The target is bL21, a protein of the large ribosomal subunit of Mycoplasma pneumoniae. The site is a patch of neighbouring strands and an adjoining loop, where valines lie among charged and polar side chains. The binder is an antibody Fv. Every structure here is predicted, and every outcome is computed from those models rather than measured.

Target sequence: MHAIVVCGSKQYLVHENDTFFVEKLEAPVGKEIQLDKVLMLDEKIGAPYLEKARVVCVVEKHGLQRKVNVIKHISQKHHLKKYGHRQPYTKLKVVRFVHD

Starting design: VH: QVQLVESGGGVVRPGRSLRLSCAASGFTFSDYDMNWVRQAPGKGLEWVAYILAKVDLQYYRDSVKGRFTISRDDSKNTLYLQMNSLRTEDTAVYYCARVRLHDTKSPLLSKAIDVWGLGTTVTVSS VL: DIVMTQSPLSLSVTPGEPASISCRSSQSVTDSAGNSFLDWYLQKPGHSPQLLIYLASKRFSGVPDRFSGSGSGTEYTLKISRVEAEDVGVYYCMQNWQLPFTFGQGTKLEIK

Computed backbone of the complex, before any changes:
């Protein structure tokens, strides 16, 4: 089984037991969550979502992505502003698909 | 109709092993996360181990890590607890415990225990 | 680990009178949407535990409406509006917010 699910601003193609990385969620490690914005489940297509479908995941870890340099133009100052940034993430594991 | 029945308890000396079994009936066992919970004589409830449905993930309380193994056989509707290197402080009634399926729109899932077995007694003494 | 602390540890109640049991957690067990991952269980003498309340305030199927739960964050209360003889036993709160799952010490309820 596989699904396309929306989490935050992004879509994810997932299969059973897949791990994938999303923007950090406010849930402790080991907690199960359900993602209810399911665009597709196997051959079934939502319009835009399958209203009775859920993707259940478990939180495996939270972390920070590798540091990247961010350059900002400050228009009123005519200067560049540089700073480092590490994007917070949550690692999820797909546990099951539910469709009522 | 929904039922959990534990077996495999007994009296053993420290350092020995026991394997507990929990036979499930009246529900689709493979859909449910499961726990073992224990209760020492005259004491409160203590969570021991948790196993997810559908995925190979298990969690243990620190005092049993490396000694106990929770497992399941969905084809036999059976939950197991392999207990190695038993200690006197492991003496308790052991309950098989089913996690209630989450039925609210909450994005985080509740893990309330809605079905408890009858318990099986493990006594570790010399 | 989240420590769950119950108060009182023992309670003697005249039949027909109300009872109140509190449970405090060492850290919040409530999510950002306001859902509290706190259960209440009753263990009657000689029996296995049974679920009374889940998600802090939701009554499990078949539980009499004299039982109610409330609270959020770190403080939770189980109330019995009129205690009956069948309510005798030990009451436990449990958090399932995060692993390891943890129980309070129990509150023994007796009839006076």
């Amino acid at each position: 089984m596989h699904a396309i699910v929306v989490c935050g601003s992004k879509q994810y193609l997932v299969h059973e037991n897949d791990t994938f990385f999303v923007e950090k969620l406010e849930a402790p490690v080991g907690k199960e969550i359900q993602l209810d914005k399911v665009l597709m489940l196997d051959e079934k297509i939502g319009a835009p979502y399958l209203e009775k479908a859920r993707v259940v995941c478990v939180v495996e870890k939270h972390g920070l992505q590798r540091k990247v340099n961010v350059i900002k133009h400050i228009s009123q100052k005519h200067h560049l502003k540089k700073y480092g940034h590490r994007q917070p993430y949550t690692k999820l594991k797909v546990v099951r698909f539910v469709h009522d | 109709q929904v039922q959990l029945v534990e077996s495999g308890g007994g009296v053993v000396r420290p350092g020995r092993s026991l394997r507990l079994s929990c036979a499930a009936s009246g529900f689709t066992f493979s859909d449910y996360d499961m726990n073992w919970v224990r209760q020492a004589p005259g004491k409160g409830l203590e969570w021991v181990a948790y196993i997810l449905a559908k995925v190979d993930l298990q969690y243990y309380r620190d005092s049993v890590k490396g000694r106990f193994t929770i497992s399941r056989d969905d084809s036999k509707n059976t939950l197991y607890l392999q207990m190695n290197s038993l200690r006197t402080e492991d003496t308790a009634v052991y309950y098989c415990a089913r996690v209630r399926l989450h039925d609210t729109k909450s994005p985080l899932l509740s893990k309330a225990i809605d079905v408890w077995g009858l318990g099986t007694t493990v006594t570790v003494s010399s | 680990d989240i420590v769950m602390t119950q108060s009182p540890l023992s309670l003697s109640v005249t039949p027909g009178e109300p009872a109140s049991i509190s449970c405090r957690s060492s850290q919040s067990v409530t999510d950002s949407a306001g859902n509290s991952f706190l259960d209440w269980y009753l263990q009657k003498p000689g029996h296995s535990p049974q679920l009374l309340i889940y998600l802090a305030s939701k009554r499990f199927s078949g539980v009499p409406d004299r039982f109610s739960g409330s609270g959020s964050g770190t403080e939770y209360t189980l109330k019995i509006s009129r205690v009956e003889a069948e309510d005798v036993g030990v009451y436990y709160c449990m958090q399932n917010w995060q692993l390891p799952f943890t129980f309070g010490q129990g509150t023994k309820l007796e009839i006076k």

Numbering is sequential along each chain. Binder residues carry VH or VL, and residues without a prefix are the target's. At the start, CDR-H3 runs along K31 to Q34, CDR-H2 covers V58 and V95, and VL meets P28 and K31. Each step is compared with the parent sequence, the best design so far.

## Step 1: VH L108M

Problem: What happens when a branched leucine in CDR-H3 becomes a flexible methionine?

Solution: VH L108M ranks slightly higher and joins the parent sequence. Leucine rests against A27, K31 and I33, whereas methionine keeps only A27 and K31. VH L52 also leaves V58. These lost contacts do not explain the gain.

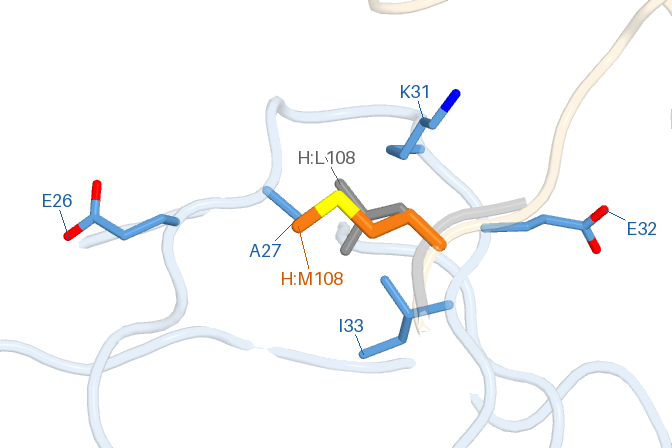
VH L108M near A27, K31 and I33, with the old side chain gray, the new one orange and target residues blue. Here and below, any dashes link polar atoms that lie close in one sampled model; a bond that most other predictions lack is treated as absent in the text.

## Step 2: VH H102F and K111R

Problem: How do phenylalanine and arginine fare together in CDR-H3?

Solution: VH H102F with VH K111R is expected to hurt. Histidine only grazes Q34, while phenylalanine lies against E32 and R96. Arginine keeps lysine's salt bridge to E32, touches K31 and hydrogen-bonds to the G30 backbone, but VH M108 loses K31. Covering charged groups with a nonpolar ring may be costly, though neither swap is isolated.

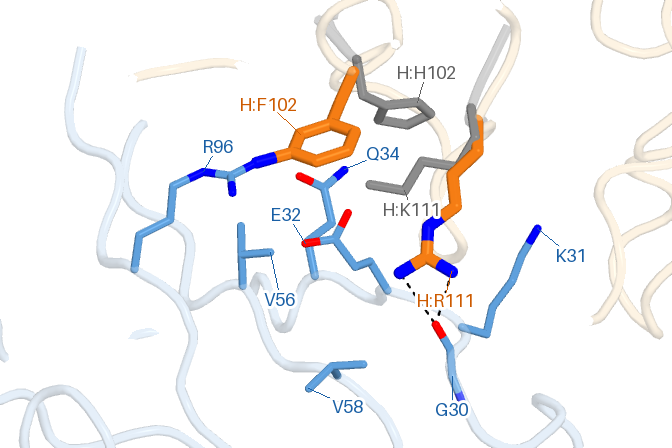
VH H102F and VH K111R with G30, K31, E32 and R96.

## Step 3: VL W97D

Problem: What follows from replacing a CDR-L3 tryptophan with aspartate?

Solution: VL W97D is far less likely to bind, by the model. Tryptophan sits against P28, and the variant cannot be placed reliably. Aromatic faces pair well with proline rings, so a small charged group probably removes important support.

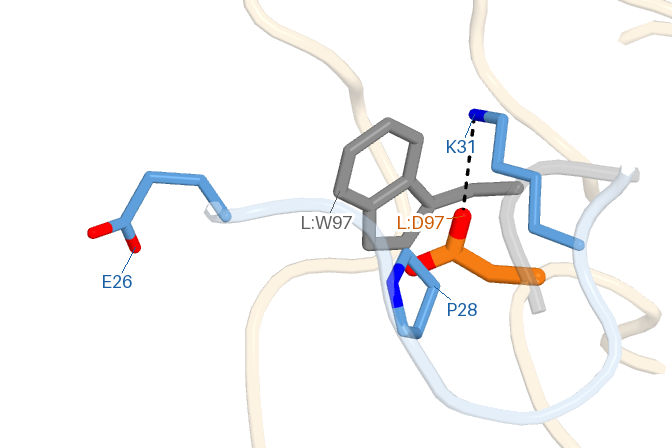
VL W97D beside E26, P28 and K31.

## Step 4: VH H102F and L109I

Problem: Suppose the phenylalanine comes with an isoleucine farther along CDR-H3?

Solution: VH H102F with VH L109I ranks lower. The ring exchanges a faint contact with Q34 for one with R96. Isoleucine preserves leucine's backbone hydrogen bonds to K31 and E32 but trades I33 for V56. Both losing pairs contain VH H102F, which makes it a suspect without establishing blame.

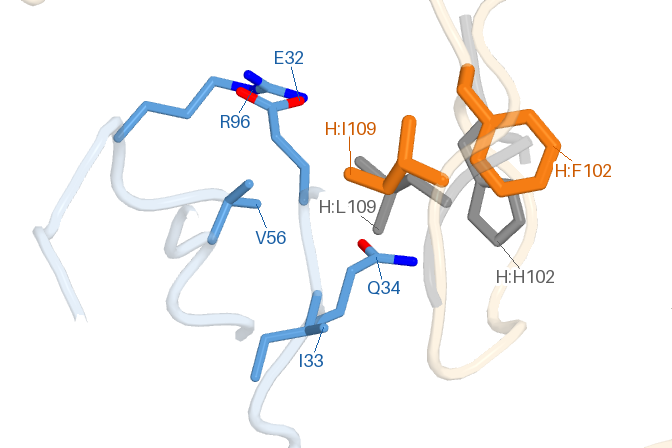
VH H102F and VH L109I with E32, I33, Q34, V56 and R96.

## Step 5: VH V55F

Problem: How does an aromatic ring compare with valine in CDR-H2?

Solution: VH V55F is predicted to bind more weakly. In the parent sequence valine touches V95, and phenylalanine reaches K93 as well. Contacts also appear elsewhere, so the loss has no evident cause, although the extra bulk may fit awkwardly.

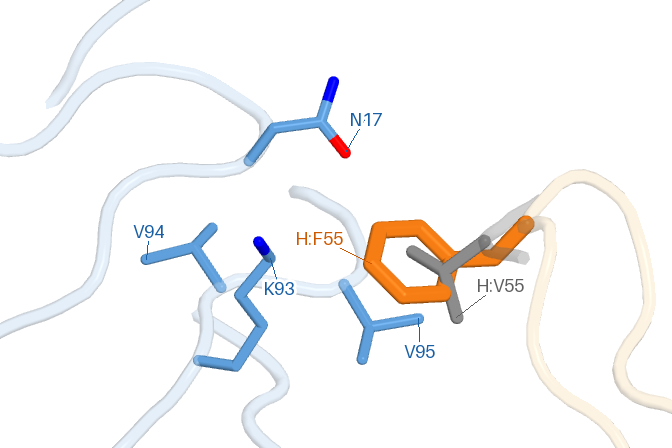
VH V55F near K93 and V95.

## Step 6: VH L52V and V55M

Problem: What if one CDR-H2 side chain shrinks while another lengthens?

Solution: VH L52V with VH V55M ranks slightly lower. Leucine lies against E32, but the shorter valine scarcely reaches E32 or V95. Methionine adds K93 to the existing V95 contact, and VH K111 approaches the similarly charged R96. Looser packing or repulsion could account for the dip.

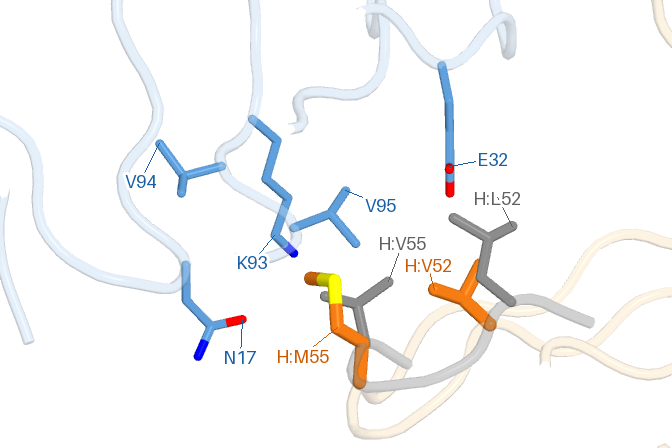
VH L52V and VH V55M with E32, K93 and V95.

## Step 7: VH V55Y

Problem: How does a ring bearing a hydroxyl fare in place of this valine?

Solution: The model expects VH V55Y to hurt. Tyrosine extends beyond V95 to N17 and K93, hydrogen-bonding to the latter, while VH K111 again nears R96. Every design with a larger residue here ranks lower, suggesting that compactness matters more than reach.

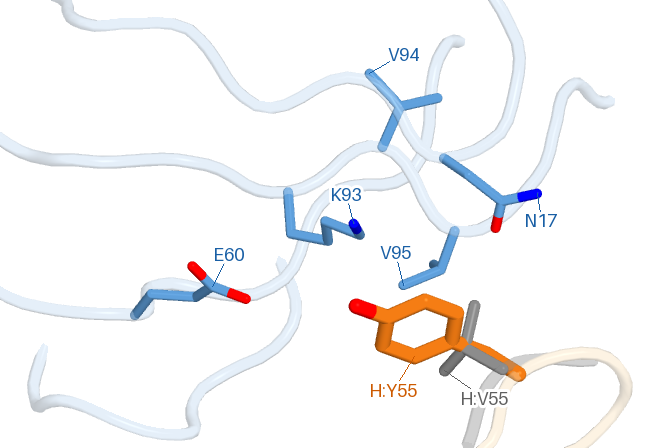
VH V55Y among N17, K93 and V95.

## Step 8: VH D33Y

Problem: A CDR-H1 aspartate sits near the negative E32, so what does tyrosine do there?

Solution: VH D33Y ranks far lower. It removes the like-charge pairing, yet no dependable arrangement of the complex emerges. The position may simply lack room for a ring.

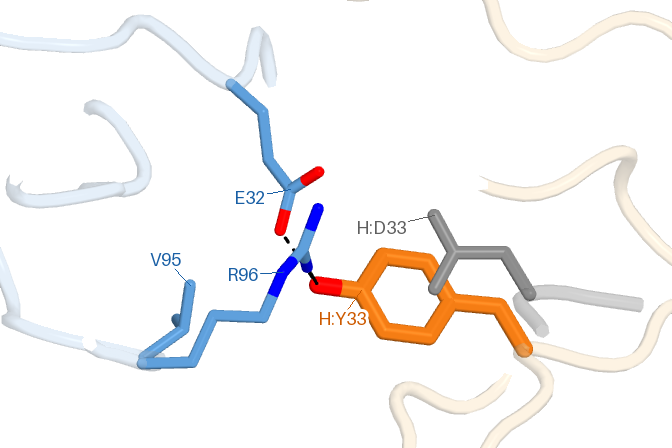
VH D33Y with E32, V95 and R96.

## Step 9: VL Q98N

Problem: Does shortening a CDR-L3 amide by one carbon matter?

Solution: VL Q98N ranks about the same, and the parent sequence stays. Both amides lean on P28, so this contact apparently tolerates either length.

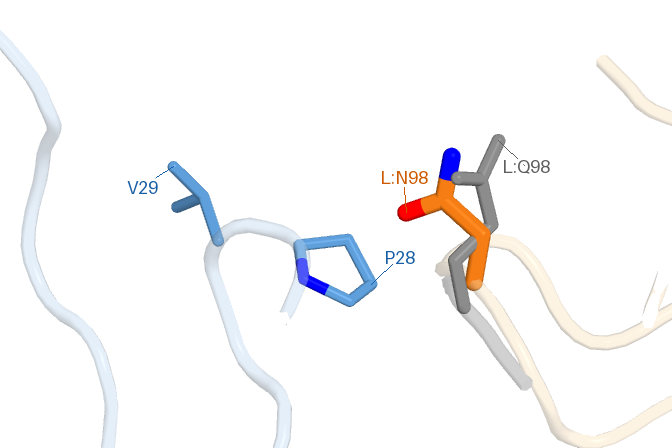
VL Q98N beside P28 and V29.

## Step 10: VH L52I

Problem: What comes of moving a side-chain branch closer to the CDR-H2 backbone?

Solution: VH L52I is predicted to bind more tightly and is carried forward. Leucine lies against the charged E32, whereas isoleucine settles on V58 and V95, and VH L57 also gains V58. The likely benefit is a better match between nonpolar surfaces at unchanged size.

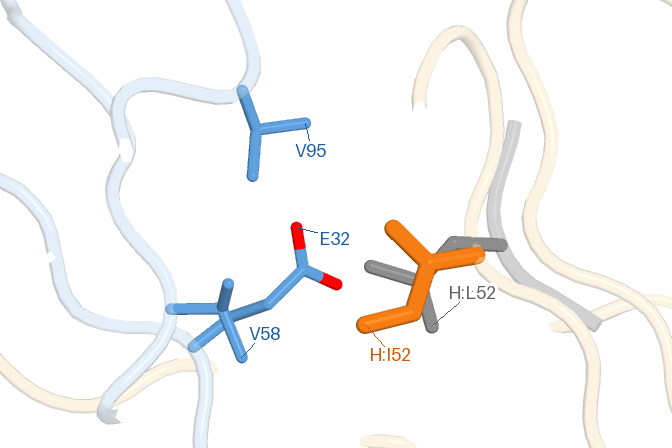
VH L52I with E32, V58 and V95.

## Step 11: VH D33N

Problem: What if the CDR-H1 aspartate loses its charge but keeps its size?

Solution: VH D33N ranks slightly lower. A hydrogen bond to E32 replaces the like-charge pairing, which looks favorable locally. However, VH K105 comes near the positive R54, and that may offset the benefit.

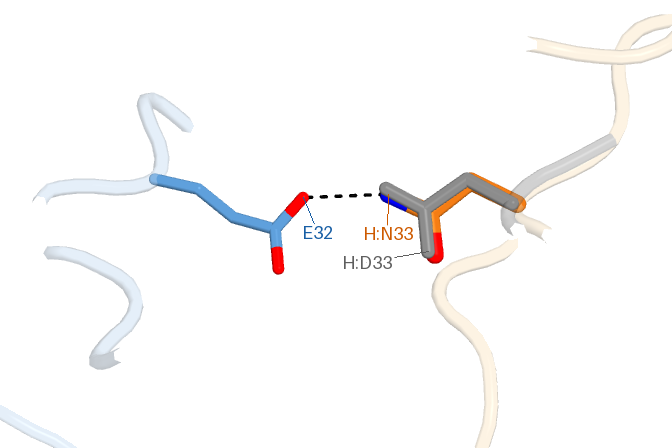
VH D33N next to E32.

## Step 12: VH T104I and P107K

Problem: How does CDR-H3 respond to exchanging a threonine and a proline?

Solution: Together, VH T104I and VH P107K make binding less likely, by the model. Threonine's backbone hydrogen bond to Q34 gives way to a glancing contact, while lysine retains proline's backbone pairing with Q34. VH L57 loses V58 and VH Y59 loses G30. Either swap might alter the loop's shape.

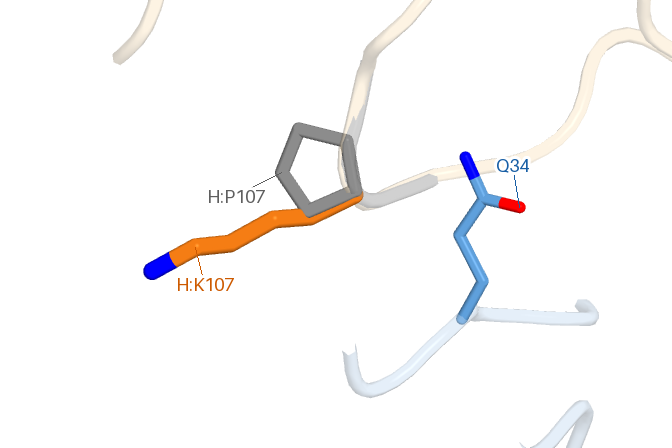
VH P107K beside Q34.

## Step 13: VH D33R

Problem: What does a positive charge opposite E32 do?

Solution: VH D33R is predicted to bind far more weakly. Arginine could in principle turn aspartate's repulsion into a salt bridge, but the model finds no trustworthy placement. With tyrosine also faring badly and asparagine nearly tolerated, size seems to be the constraint.

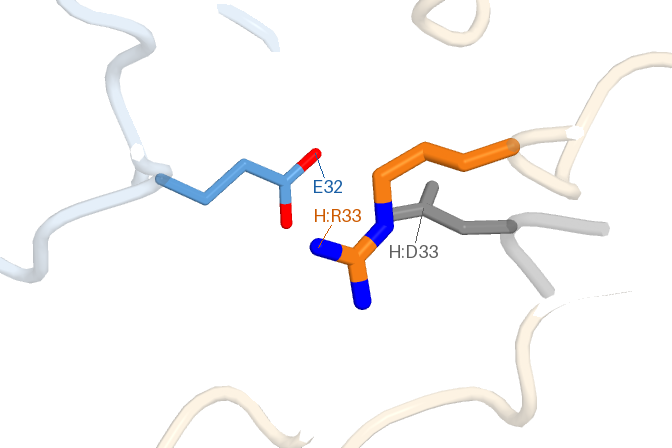
VH D33R next to E32.

## Step 14: VH T104S

Problem: Does removing a methyl group from the CDR-H3 threonine matter?

Solution: VH T104S is expected to hurt. The backbone hydrogen bond to Q34 survives and VL S32 gains bonds to E26, so the contacts leave the drop unexplained. Threonine may help shape the loop in a way that neither serine nor isoleucine does.

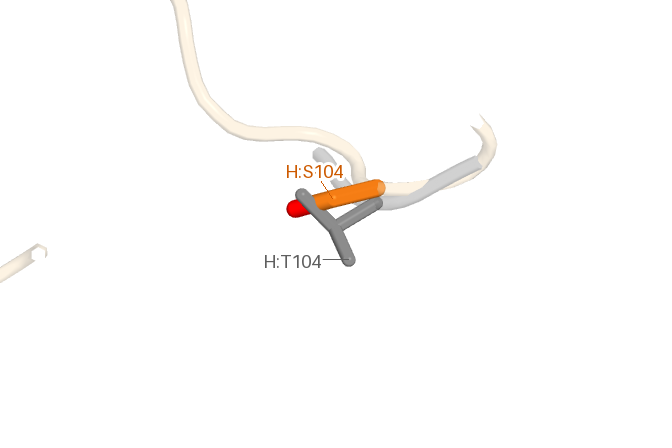
VH T104S, with no target residue close enough to be drawn.

## Step 15: VH H102P

Problem: What is the effect of another proline in CDR-H3?

Solution: VH H102P ranks lower. Histidine brushes Q34, and proline brushes Q34 and R96. VH K105 gains a salt bridge to E51, while VH L57 loses V58. Like phenylalanine, proline removes a polar side chain, and it may also redirect the loop.

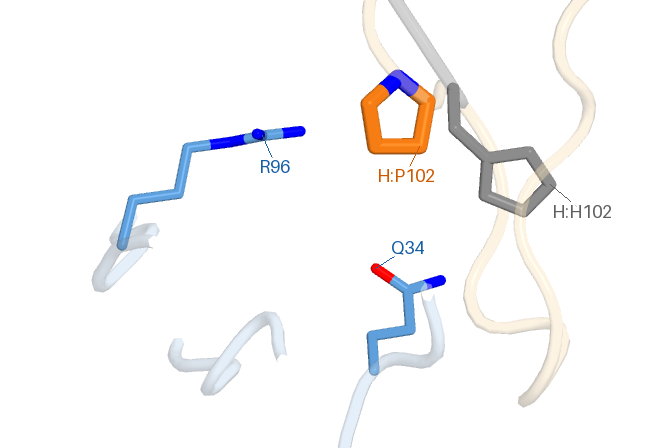
VH H102P near Q34 and R96.

## Step 16: VH L57M and K111R

Problem: How do longer side chains in both CDR-H2 and CDR-H3 fare?

Solution: VH L57M with VH K111R leaves the ranking essentially unchanged and is not kept. Methionine retains V58 and adds E60. Arginine gives up lysine's salt bridge to E32, bonds to the G30 backbone and lies against the positive K31. Gains and losses may cancel.

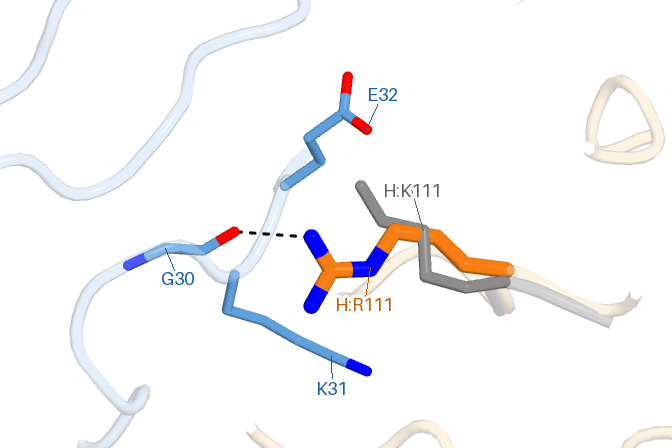
VH K111R with G30, K31 and E32.

## Step 17: VH D33N and K111S

Problem: What happens when both the acid and the base facing E32 become neutral?

Solution: VH D33N with VH K111S ranks higher and becomes the parent sequence. Asparagine replaces repulsion with a hydrogen bond to E32, while serine abandons the salt bridge and only skims K31. VH M108 and VL S32 gain contacts with E26.

Because VH D33N alone ranks slightly lower on the same parent sequence, serine makes the difference in this setting, though it is never tried alone. Perhaps lysine balances the two nearby acids and becomes a burden once one is gone.

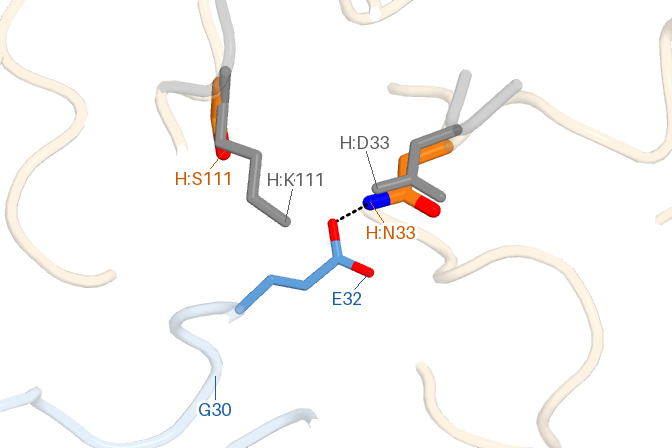
VH D33N and VH K111S with G30 and E32.

## What the target wants

The best design combines VH L108M, VH L52I, VH D33N and VH K111S. It ranks far higher than the start, and its interface is predicted with confidence.

Final design: VH: QVQLVESGGGVVRPGRSLRLSCAASGFTFSDYNMNWVRQAPGKGLEWVAYIIAKVDLQYYRDSVKGRFTISRDDSKNTLYLQMNSLRTEDTAVYYCARVRLHDTKSPMLSSAIDVWGLGTTVTVSS VL: DIVMTQSPLSLSVTPGEPASISCRSSQSVTDSAGNSFLDWYLQKPGHSPQLLIYLASKRFSGVPDRFSGSGSGTEYTLKISRVEAEDVGVYYCMQNWQLPFTFGQGTKLEIK

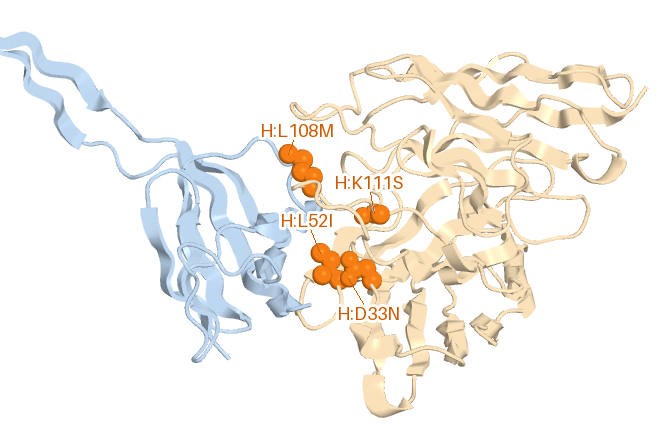
The whole final complex, with the target pale blue, the binder pale orange and side chains that differ from the start as orange spheres.

The predictions favor a CDR-H3 that holds the K31 to Q34 strand through backbone hydrogen bonds from VH T104, VH S106, VH P107 and VH L109. At the target's loop, they favor flexible VH M108 against E26 and A27, and aromatic VL W97 on P28, with either amide at VL position 98. VL S32 bonds to E26, while VL F37 and VL N96 hold K31.

Over V58 and V95, the preference is for compact, branched, nonpolar side chains, as in VH I52 and VH V55. Near E32 it is for small, neutral, polar ones, with VH N33 and VH S111 introduced together.

The models argue against bulk at VH positions 33 and 55, an acid in place of VL W97, and the replacements tried for VH H102 and VH T104. They also caution against trusting added contacts alone, since several designs gain them and still rank lower.